Interviewer: The target is the CysS/YqeB C-terminal domain-containing protein from Akkermansia massiliensis.

Target sequence: MRNSAQPPPEPGIFQPAWDSLNDDLNTPEALGHVFSAIRKADVPSLTPEEARRMRNAFHFILAAFGILLPEEEQAEAPEDVRTLAEQRWQARQNRDWAEADRLRAEVTALGWTIKDRKDGYDLARN

Starting minibinder sequence: SLSDIAREIEKEAKDKKSYKDVSKIAIKVAKKNGYTKKSFANDFNYHQFIRLVYFQHLLLLAQ

This is the structural model for those sequences.
Amino acid sequence: MRNSAQPPPEPGIFQPAWDSLNDDLNTPEALGHVFSAIRKADVPSLTPEEARRMRNAFHFILAAFGILLPEEEQAEAPEDVRTLAEQRWQARQNRDWAEADRLRAEVTALGWTIKDRKDGYDLARN
Amino acid sequence: SLSDIAREIEKEAKDKKSYKDVSKIAIKVAKKNGYTKKSFANDFNYHQFIRLVYFQHLLLLAQ
Repeated sequence: MRNSAQPPPEPGIFQPAWDSLNDDLNTPEALGHVFSAIRKADVPSLTPEEARRMRNAFHFILAAFGILLPEEEQAEAPEDVRTLAEQRWQARQNRDWAEADRLRAEVTALGWTIKDRKDGYDLARN
Repeated sequence: SLSDIAREIEKEAKDKKSYKDVSKIAIKVAKKNGYTKKSFANDFNYHQFIRLVYFQHLLLLAQ
């Protein structure tokens, strides 16, 4: 039943709410589960990665209710970070591995992570 | 819309972390846009909306 061409986001702490919606669209019960999960969540104790996963689960479950809260647009990296990342990419193309490693470390120090792809790279906040 | 109101609340909340501070902003923005306790009718009420917006705000700050 849950198979698809691309797996959906995990409901996480909102699994009981998701189960209630899948069981005859029991919306009042499902909403109660959403707030129960929020009450139990200890957001200050989350790592940034855990917070991102929980936010994704939150948007997933709200979308199932038709409740749309705005997502934070991932802020475009600052110009200095983007410049360093591009310089790092060019260093790789010139096989200057020492310079590429130095530039990656500098980008990391500014709070961003370079994620390589086959034909380029992406920037993500740490 | 509620989505537009939530976006405005998020912009004004900035780095505030307390429910008291964020809820004051949420109430102000809701009132400015014509939303009151009686404006909500359907799947959830005014206070539930503020709780949802607050939870999202905390998650955004924790990222």

Designer: All structures and binding effects here are computed estimates that still need experimental testing.

Interviewer: With the binder's Glu10 to Ile and Gln63 to Glu, is it predicted to bind less or more avidly?

Designer: More avidly, so this becomes the parent sequence. Glu63 keeps glutamine's contacts with target Ala51 and Arg52 and adds a salt bridge to target Arg55. Ile10 rests against target Glu73, where Glu10 had no steady partner. Removing an acid near an acidic stretch and adding one beside arginines could both help.

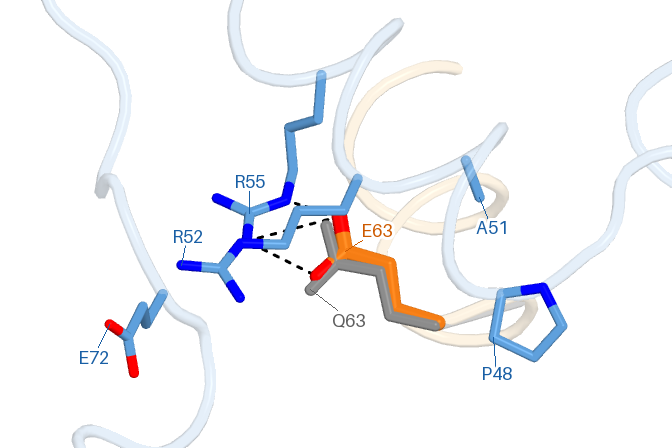
Gln63 to Glu near target Ala51, Arg52 and Arg55, with the old side chain gray, the new one orange and target residues blue. Dashes in these pictures mark polar contacts in a single prediction; the text follows the consensus of the predictions, so the two can differ.

Interviewer: Do Gln48 to Leu and Phe55 to Tyr leave binding better or worse than in the parent sequence?

Designer: Far worse, by prediction, with no reliable bound arrangement. In the parent, Gln48 lies against target Phe35, and Phe55 sits among target Phe14, Ile38, Ala41, Val43, Met54 and Phe58. That oily pocket may have no partner for tyrosine's hydroxyl, though Leu48 could share the blame.

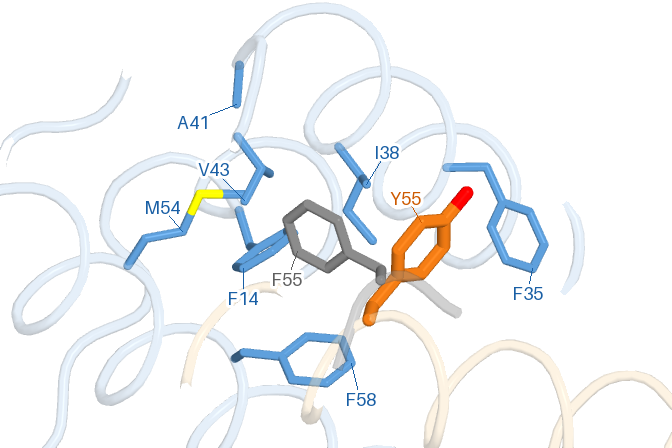
Phe55 to Tyr among target Phe14, Ile38, Met54 and Phe58.

Interviewer: Choose one label for Asp4 to Lys with Leu58 to Arg: beneficial, detrimental or neutral.

Designer: Neutral in the predictions, so the parent sequence stays. Binder position 4 has no lasting contact either way. Leu58 only grazes target Val43, and Arg58 grazes Val43 and Pro44. Such peripheral positions plausibly leave a charge exposed to water.

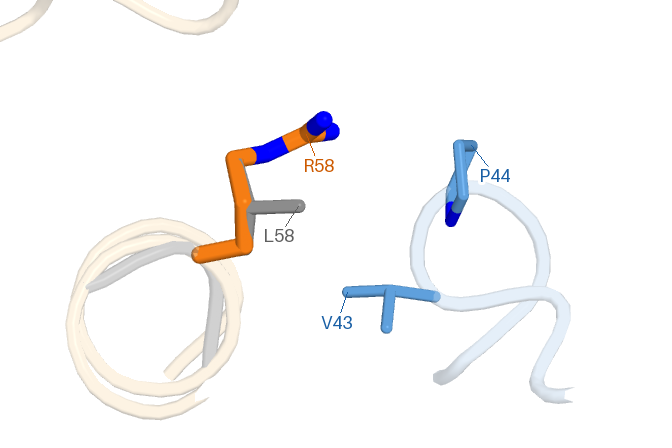
Leu58 to Arg beside target Val43 and Pro44, with the old binder laid onto the new pose.

Interviewer: Consider Ile10 to Thr, Leu52 to Phe and Phe55 to Met. Do they raise, lower or preserve binding?

Designer: They lower predicted binding sharply, and the variant cannot be placed with confidence. The parent's Leu52 fits against target Phe35, Phe58, Leu62 and Ile67. A ring might crowd that spot, while Met55 gives up a broad aromatic surface. Ile10's contact with target Glu73 is also at stake.

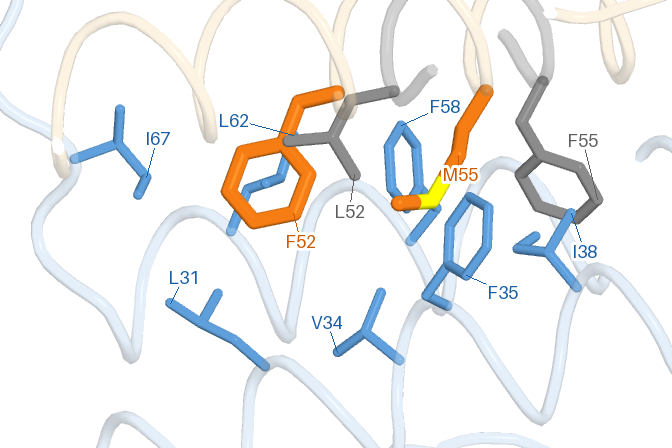
Phe55 to Met and Leu52 to Phe near target Phe35, Ile38, Phe58 and Leu62.

Interviewer: Would a variant with Val53 to Ala and Leu60 to Met bind less or more avidly?

Designer: Much less avidly, as modelled. Leu60 lies against target Arg55, Glu72 and Glu73, whereas Met60 meets Ala75 instead. Ala53 loses valine's faint touch on target Leu69, and binder Ile10 leaves target Glu73. New contacts from binder Ser3 and Gln56 apparently don't compensate.

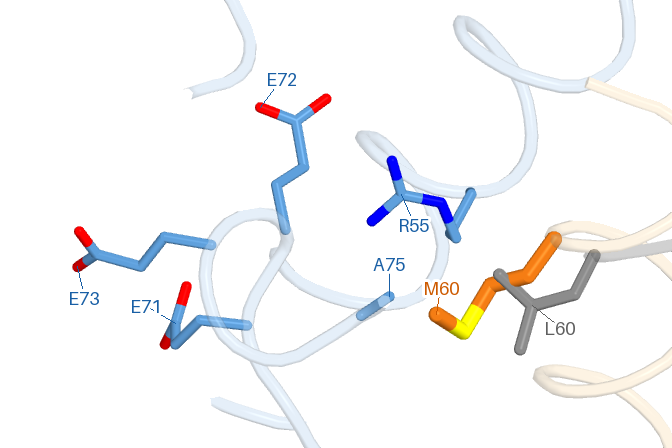
Leu60 to Met near target Arg55, Glu72, Glu73 and Ala75.

Interviewer: Tell me whether the binder fares better or worse with Ile10 to Tyr, Gln56 to Tyr and Glu63 to Gln.

Designer: Worse, the predictions say. Tyr56 still lies against the target but lacks glutamine's hydrogen bonds to target His59 and the Pro70 backbone. Gln63 trades the salt bridge with target Arg55 for a hydrogen bond, and Tyr10 finds no steady partner. Any of these losses could matter.

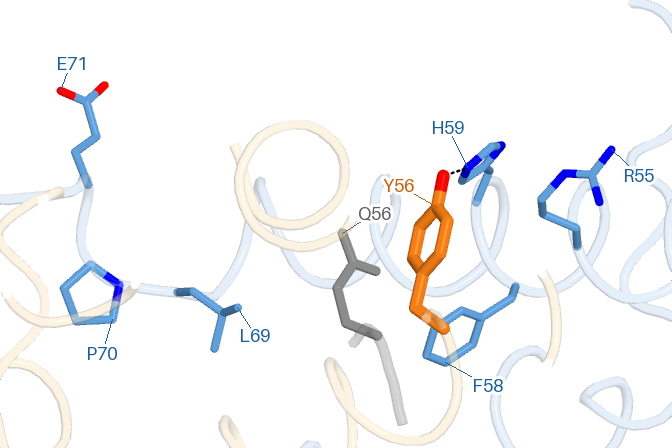
Gln56 to Tyr beside target Arg55, Phe58, His59 and Pro70.

Interviewer: Is Phe55 to Glu with Leu60 to Met beneficial, detrimental or neutral?

Designer: Strongly detrimental to computed binding, and no dependable complex emerges. Burying a carboxylate in the hydrophobic pocket that holds binder Phe55 would probably be costly, since it must shed its water. But Met60 has already appeared in a poor variant, so Glu55 may not act alone.

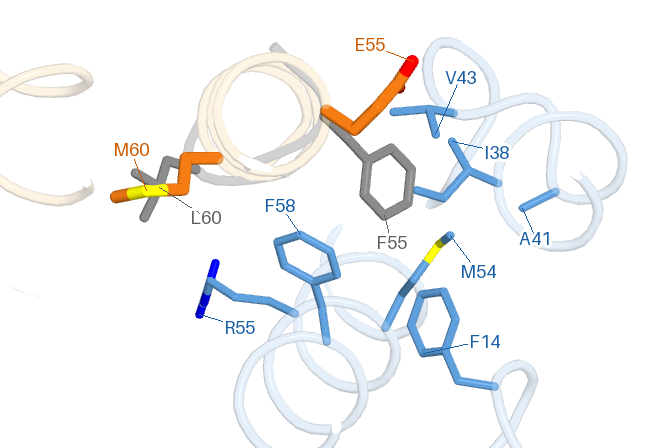
Phe55 to Glu and Leu60 to Met with target Phe14, Ile38, Arg55 and Phe58.

Interviewer: Take Phe55 to Gln and Glu63 to Lys. Is binding raised, lowered or preserved?

Designer: Greatly lowered, by prediction. With no trustworthy pose, I can only reason from the parent: glutamine offers a polar amide to a nonpolar pocket, and Lys63 would bring positive charge toward target Arg52 and Arg55, where glutamate is complementary.

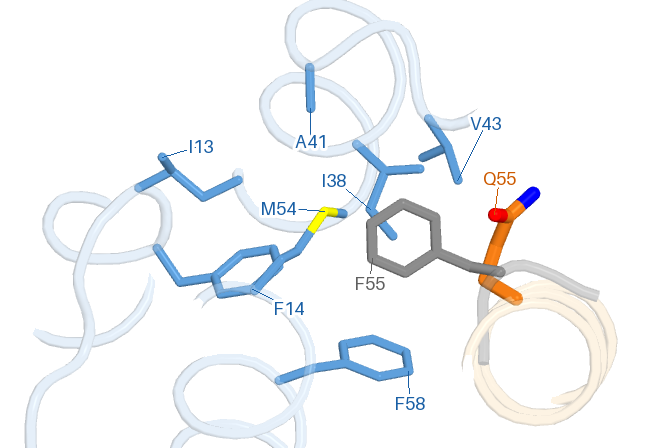
Phe55 to Gln among target Phe14, Ile38, Val43 and Phe58.

Interviewer: With Leu52 to Tyr, Gln56 to Met and Leu59 to Phe, does the binder hold on less or more avidly?

Designer: Far less avidly is the prediction, and its placement is uncertain. The parent's Leu59 nestles among target Val43, Ala51, Met54 and Arg55. Rings may be too bulky for the two leucine sites, and methionine cannot reproduce Gln56's hydrogen bonds.

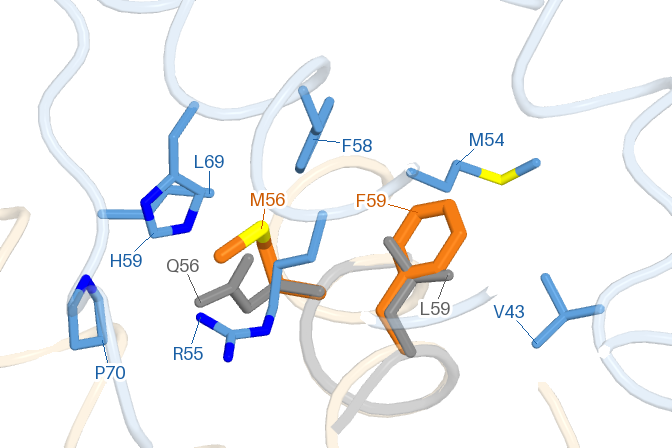
Leu59 to Phe and Gln56 to Met near target Met54, Arg55 and His59, with the variant laid onto the parent's pose.

Interviewer: Does a variant with Ser3 to Tyr, Leu60 to Trp and Glu63 to Ile bind better or worse?

Designer: Neither; predicted binding looks about equal, and the parent sequence stays. Tyr3 settles onto target Leu68, Leu69 and Pro70, which serine only brushes. Trp60 spreads along target Glu71 through Ala75 and hydrogen-bonds to the Glu71 backbone. Ile63 forfeits the salt bridge to target Arg55, so gains and losses may cancel.

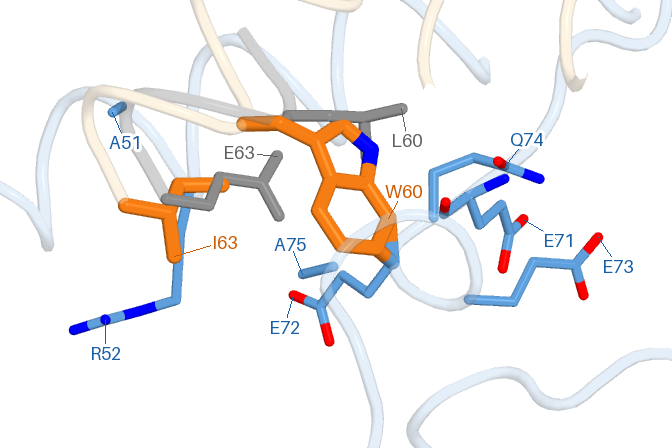
Glu63 to Ile and Leu60 to Trp near target Ala51, Arg52 and Glu71 through Ala75.

Interviewer: Which label fits Phe40 to Tyr, Leu58 to Phe and Leu59 to Met: beneficial, detrimental or neutral?

Designer: Severely detrimental, as computed, with no convincing pose. In the parent, Phe40 contacts target Ile67, Leu58 is peripheral and Leu59 is well surrounded. These replacements look mild, and the contacts don't reveal which one matters.

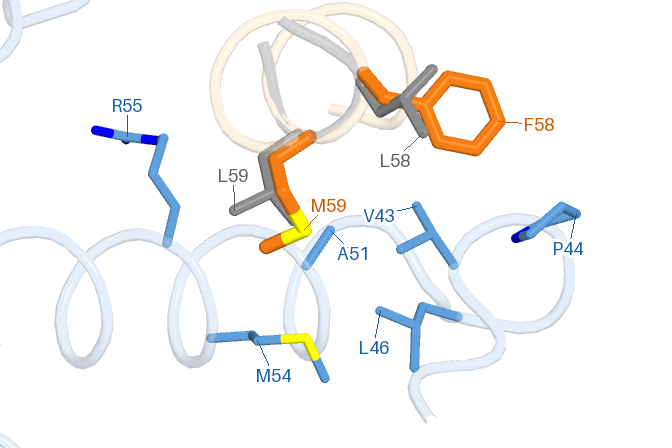
Leu59 to Met and Leu58 to Phe near target Val43, Ala51 and Met54.

Interviewer: Do Phe49 to Glu, Leu59 to Tyr and Glu63 to Arg raise, lower or preserve binding?

Designer: They lower modelled binding steeply, leaving the complex unresolved. Tyr59 may overfill leucine's site, and Arg63 would face target arginines with a like charge. Phe49 hardly reaches target Leu69, though replacing it might disturb the binder's own fold.

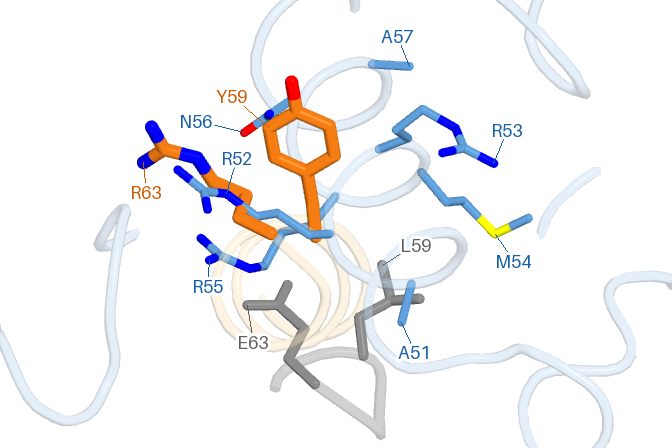
Leu59 to Tyr and Glu63 to Arg near target Arg52, Met54 and Arg55, with the variant laid onto the parent's pose.

Interviewer: Does the Ile10 to Arg, Gln56 to Val variant bind less or more avidly?

Designer: Less avidly, by prediction. Val56 touches target Phe58 and His59, but its side chain cannot supply glutamine's hydrogen bonds. Arg10 finds no lasting partner despite the acidic target stretch, and binder positions 10 and 60 both lose target Glu73.

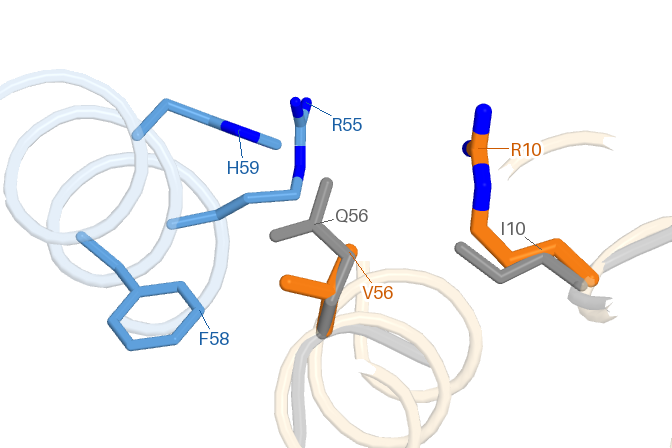
Gln56 to Val and Ile10 to Arg with target Arg55, Phe58 and His59, the old binder laid onto the new pose.

Interviewer: Is the binder better or worse off with Phe55 to Leu and Leu60 to Ile?

Designer: Far worse off in the predictions, with no clear bound position. Both replacements stay hydrophobic, suggesting that shape matters too. Leu55 may underfill the pocket, while isoleucine branches near the backbone and may fit helical position 60 poorly.

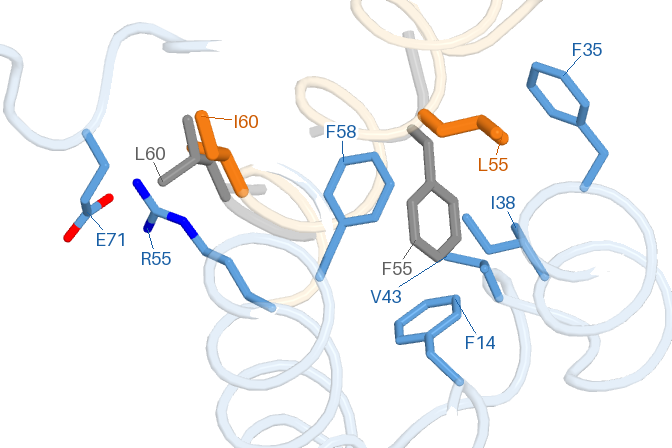
Phe55 to Leu and Leu60 to Ile near target Phe14, Ile38, Arg55 and Phe58.

Interviewer: Are Ser3 to Phe, Asp4 to Lys and Lys17 to Leu together beneficial, detrimental or neutral?

Designer: Beneficial to predicted binding, and all three enter the parent sequence. Phe3 covers target Leu68, Leu69 and Pro70, a nonpolar patch serine scarcely reaches. Binder Ile10 also gains target Pro70, and binder Gln56 and Leu59 gain target Phe58. Positions 4 and 17 have no steady target contact before or after, so the ring is the likeliest contributor, though no variant isolates it.

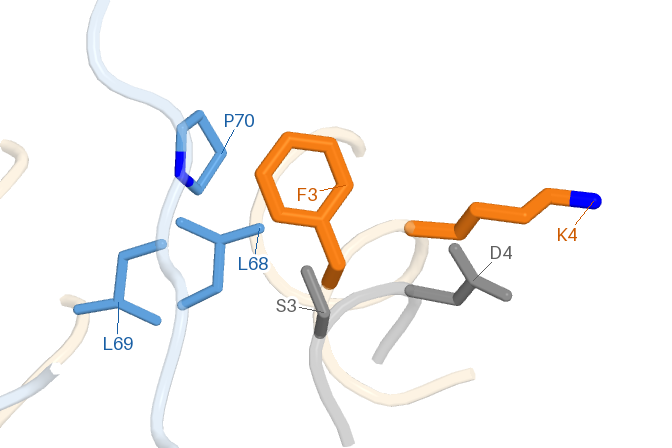
Ser3 to Phe and Asp4 to Lys with target Leu68, Leu69 and Pro70.

Interviewer: Consider Phe3 to Trp, Gln48 to His and Glu63 to Phe. Does binding rise, fall or hold?

Designer: Computed binding falls a long way. Trp3 and His48 keep their predecessors' partners, but Phe63 loses target Ala51 and the salt bridge to target Arg55. Binder Gln56 and Leu60 also leave that arginine. Ile63 lacked the bridge in a neutral variant, so that loss may be only part of the explanation.

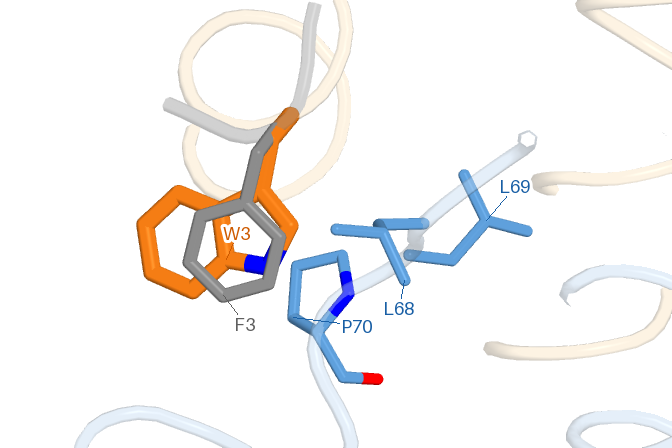
Phe3 to Trp against target Leu68, Leu69 and Pro70.

Interviewer: With Lys11 to Tyr and Thr36 to Ser, is the target bound less or more avidly?

Designer: More avidly, as modelled, making this the parent sequence. Lys11's hydrogen bond to the target Leu123 backbone gives way to a ring lying against target Gln74 and Glu76, which may steady that loop. Binder Arg7 gains contact with Gln74, and binder Glu8 forms a salt bridge with target Lys115, although binder Glu12 approaches the like-charged target Asp122. Position 36 has no steady target partner either way.

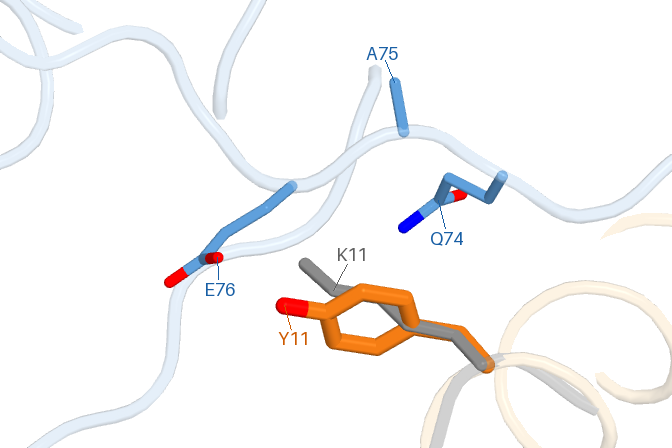
Lys11 to Tyr beside target Gln74, Ala75 and Glu76, with the old binder laid onto the new pose.

Interviewer: Do Ala6 to Arg, Arg7 to Tyr and Leu60 to Val leave it binding better or worse?

Designer: Much worse, by prediction, and the binder shifts. Positions 6 and 7 both lose target Pro70, and Arg7's hydrogen bonds to target Gln74 and the Asn126 backbone disappear. The shorter Val60 loses target Glu72 and merely skims Arg55. Arginine may also be too large for alanine's place.

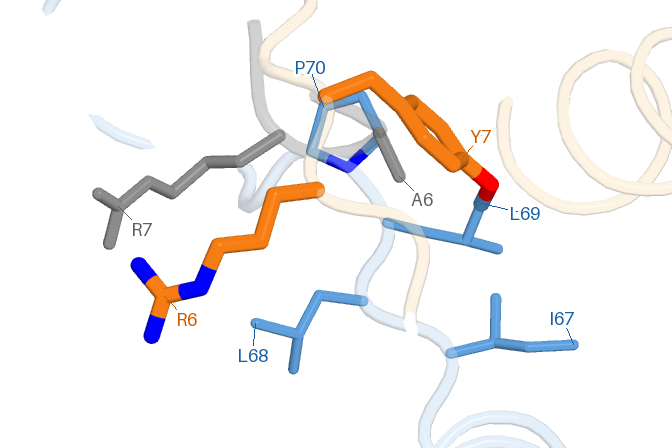
Arg7 to Tyr and Ala6 to Arg near target Ile67 through Pro70, with the old binder laid onto the new pose.

Interviewer: Choose a label for Phe3 to Tyr, Lys32 to Met and Gln56 to Asn: beneficial, detrimental or neutral.

Designer: Strongly detrimental to expected binding. Tyr3 keeps the same partners, but Met32 loses lysine's salt bridge to target Asp122. Asn56 hydrogen-bonds to target His59 while losing Arg55, Phe58, Leu69 and the Pro70 backbone, perhaps because it is one carbon shorter.

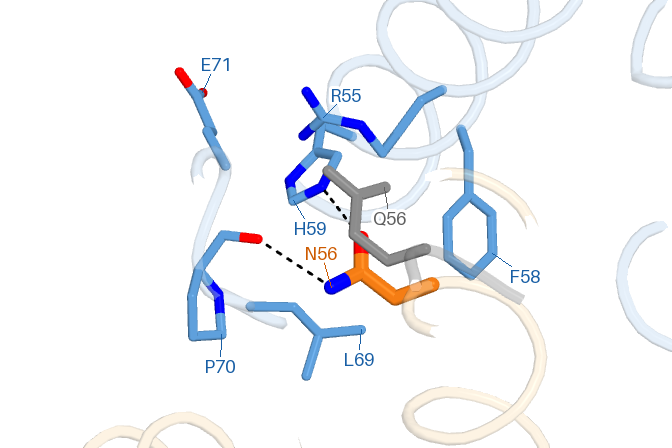
Gln56 to Asn among target Arg55, Phe58, His59, Leu69 and Pro70.

Interviewer: Which design is best overall?

Designer: The one carrying Ser3 to Phe, Asp4 to Lys, Glu10 to Ile, Lys11 to Tyr, Lys17 to Leu, Thr36 to Ser and Gln63 to Glu. It is predicted to bind far better than the start, with a confidently modelled interface.

Final sequence: SLFKIAREIIYEAKDKLSYKDVSKIAIKVAKKNGYSKKSFANDFNYHQFIRLVYFQHLLLLAE

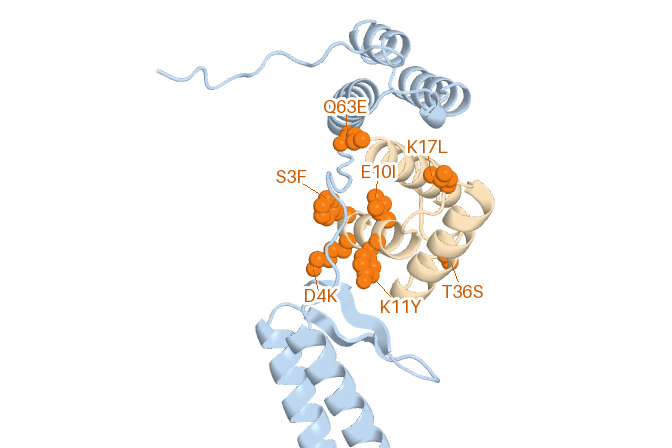
The whole final complex, with the target pale blue, the binder pale orange and side chains that differ from the start as orange spheres.

Interviewer: What does this target want from a binder?

Designer: The predictions favor a hydrophobic face on the binder's third helix: Phe55 in the pocket around target Phe14, Ile38 and Phe58, with leucines at 52, 59 and 60. Alongside, they favor Gln56 reaching the target Pro70 backbone and Glu63 pairing with target Arg55.

On the first helix, they favor rings at 3 and 11, a small Ala6, a hydrogen-bonding Arg7 and a nonpolar Ile10 along the target loop from Leu68 to Glu76. Binder Glu8 and Lys32 complement target Lys115 and Asp122.

They argue against replacing Phe55, putting rings at 52 or 59, shortening Gln56, or placing positive charge at 63. Since the replacements come in groups, each of these preferences is an inference.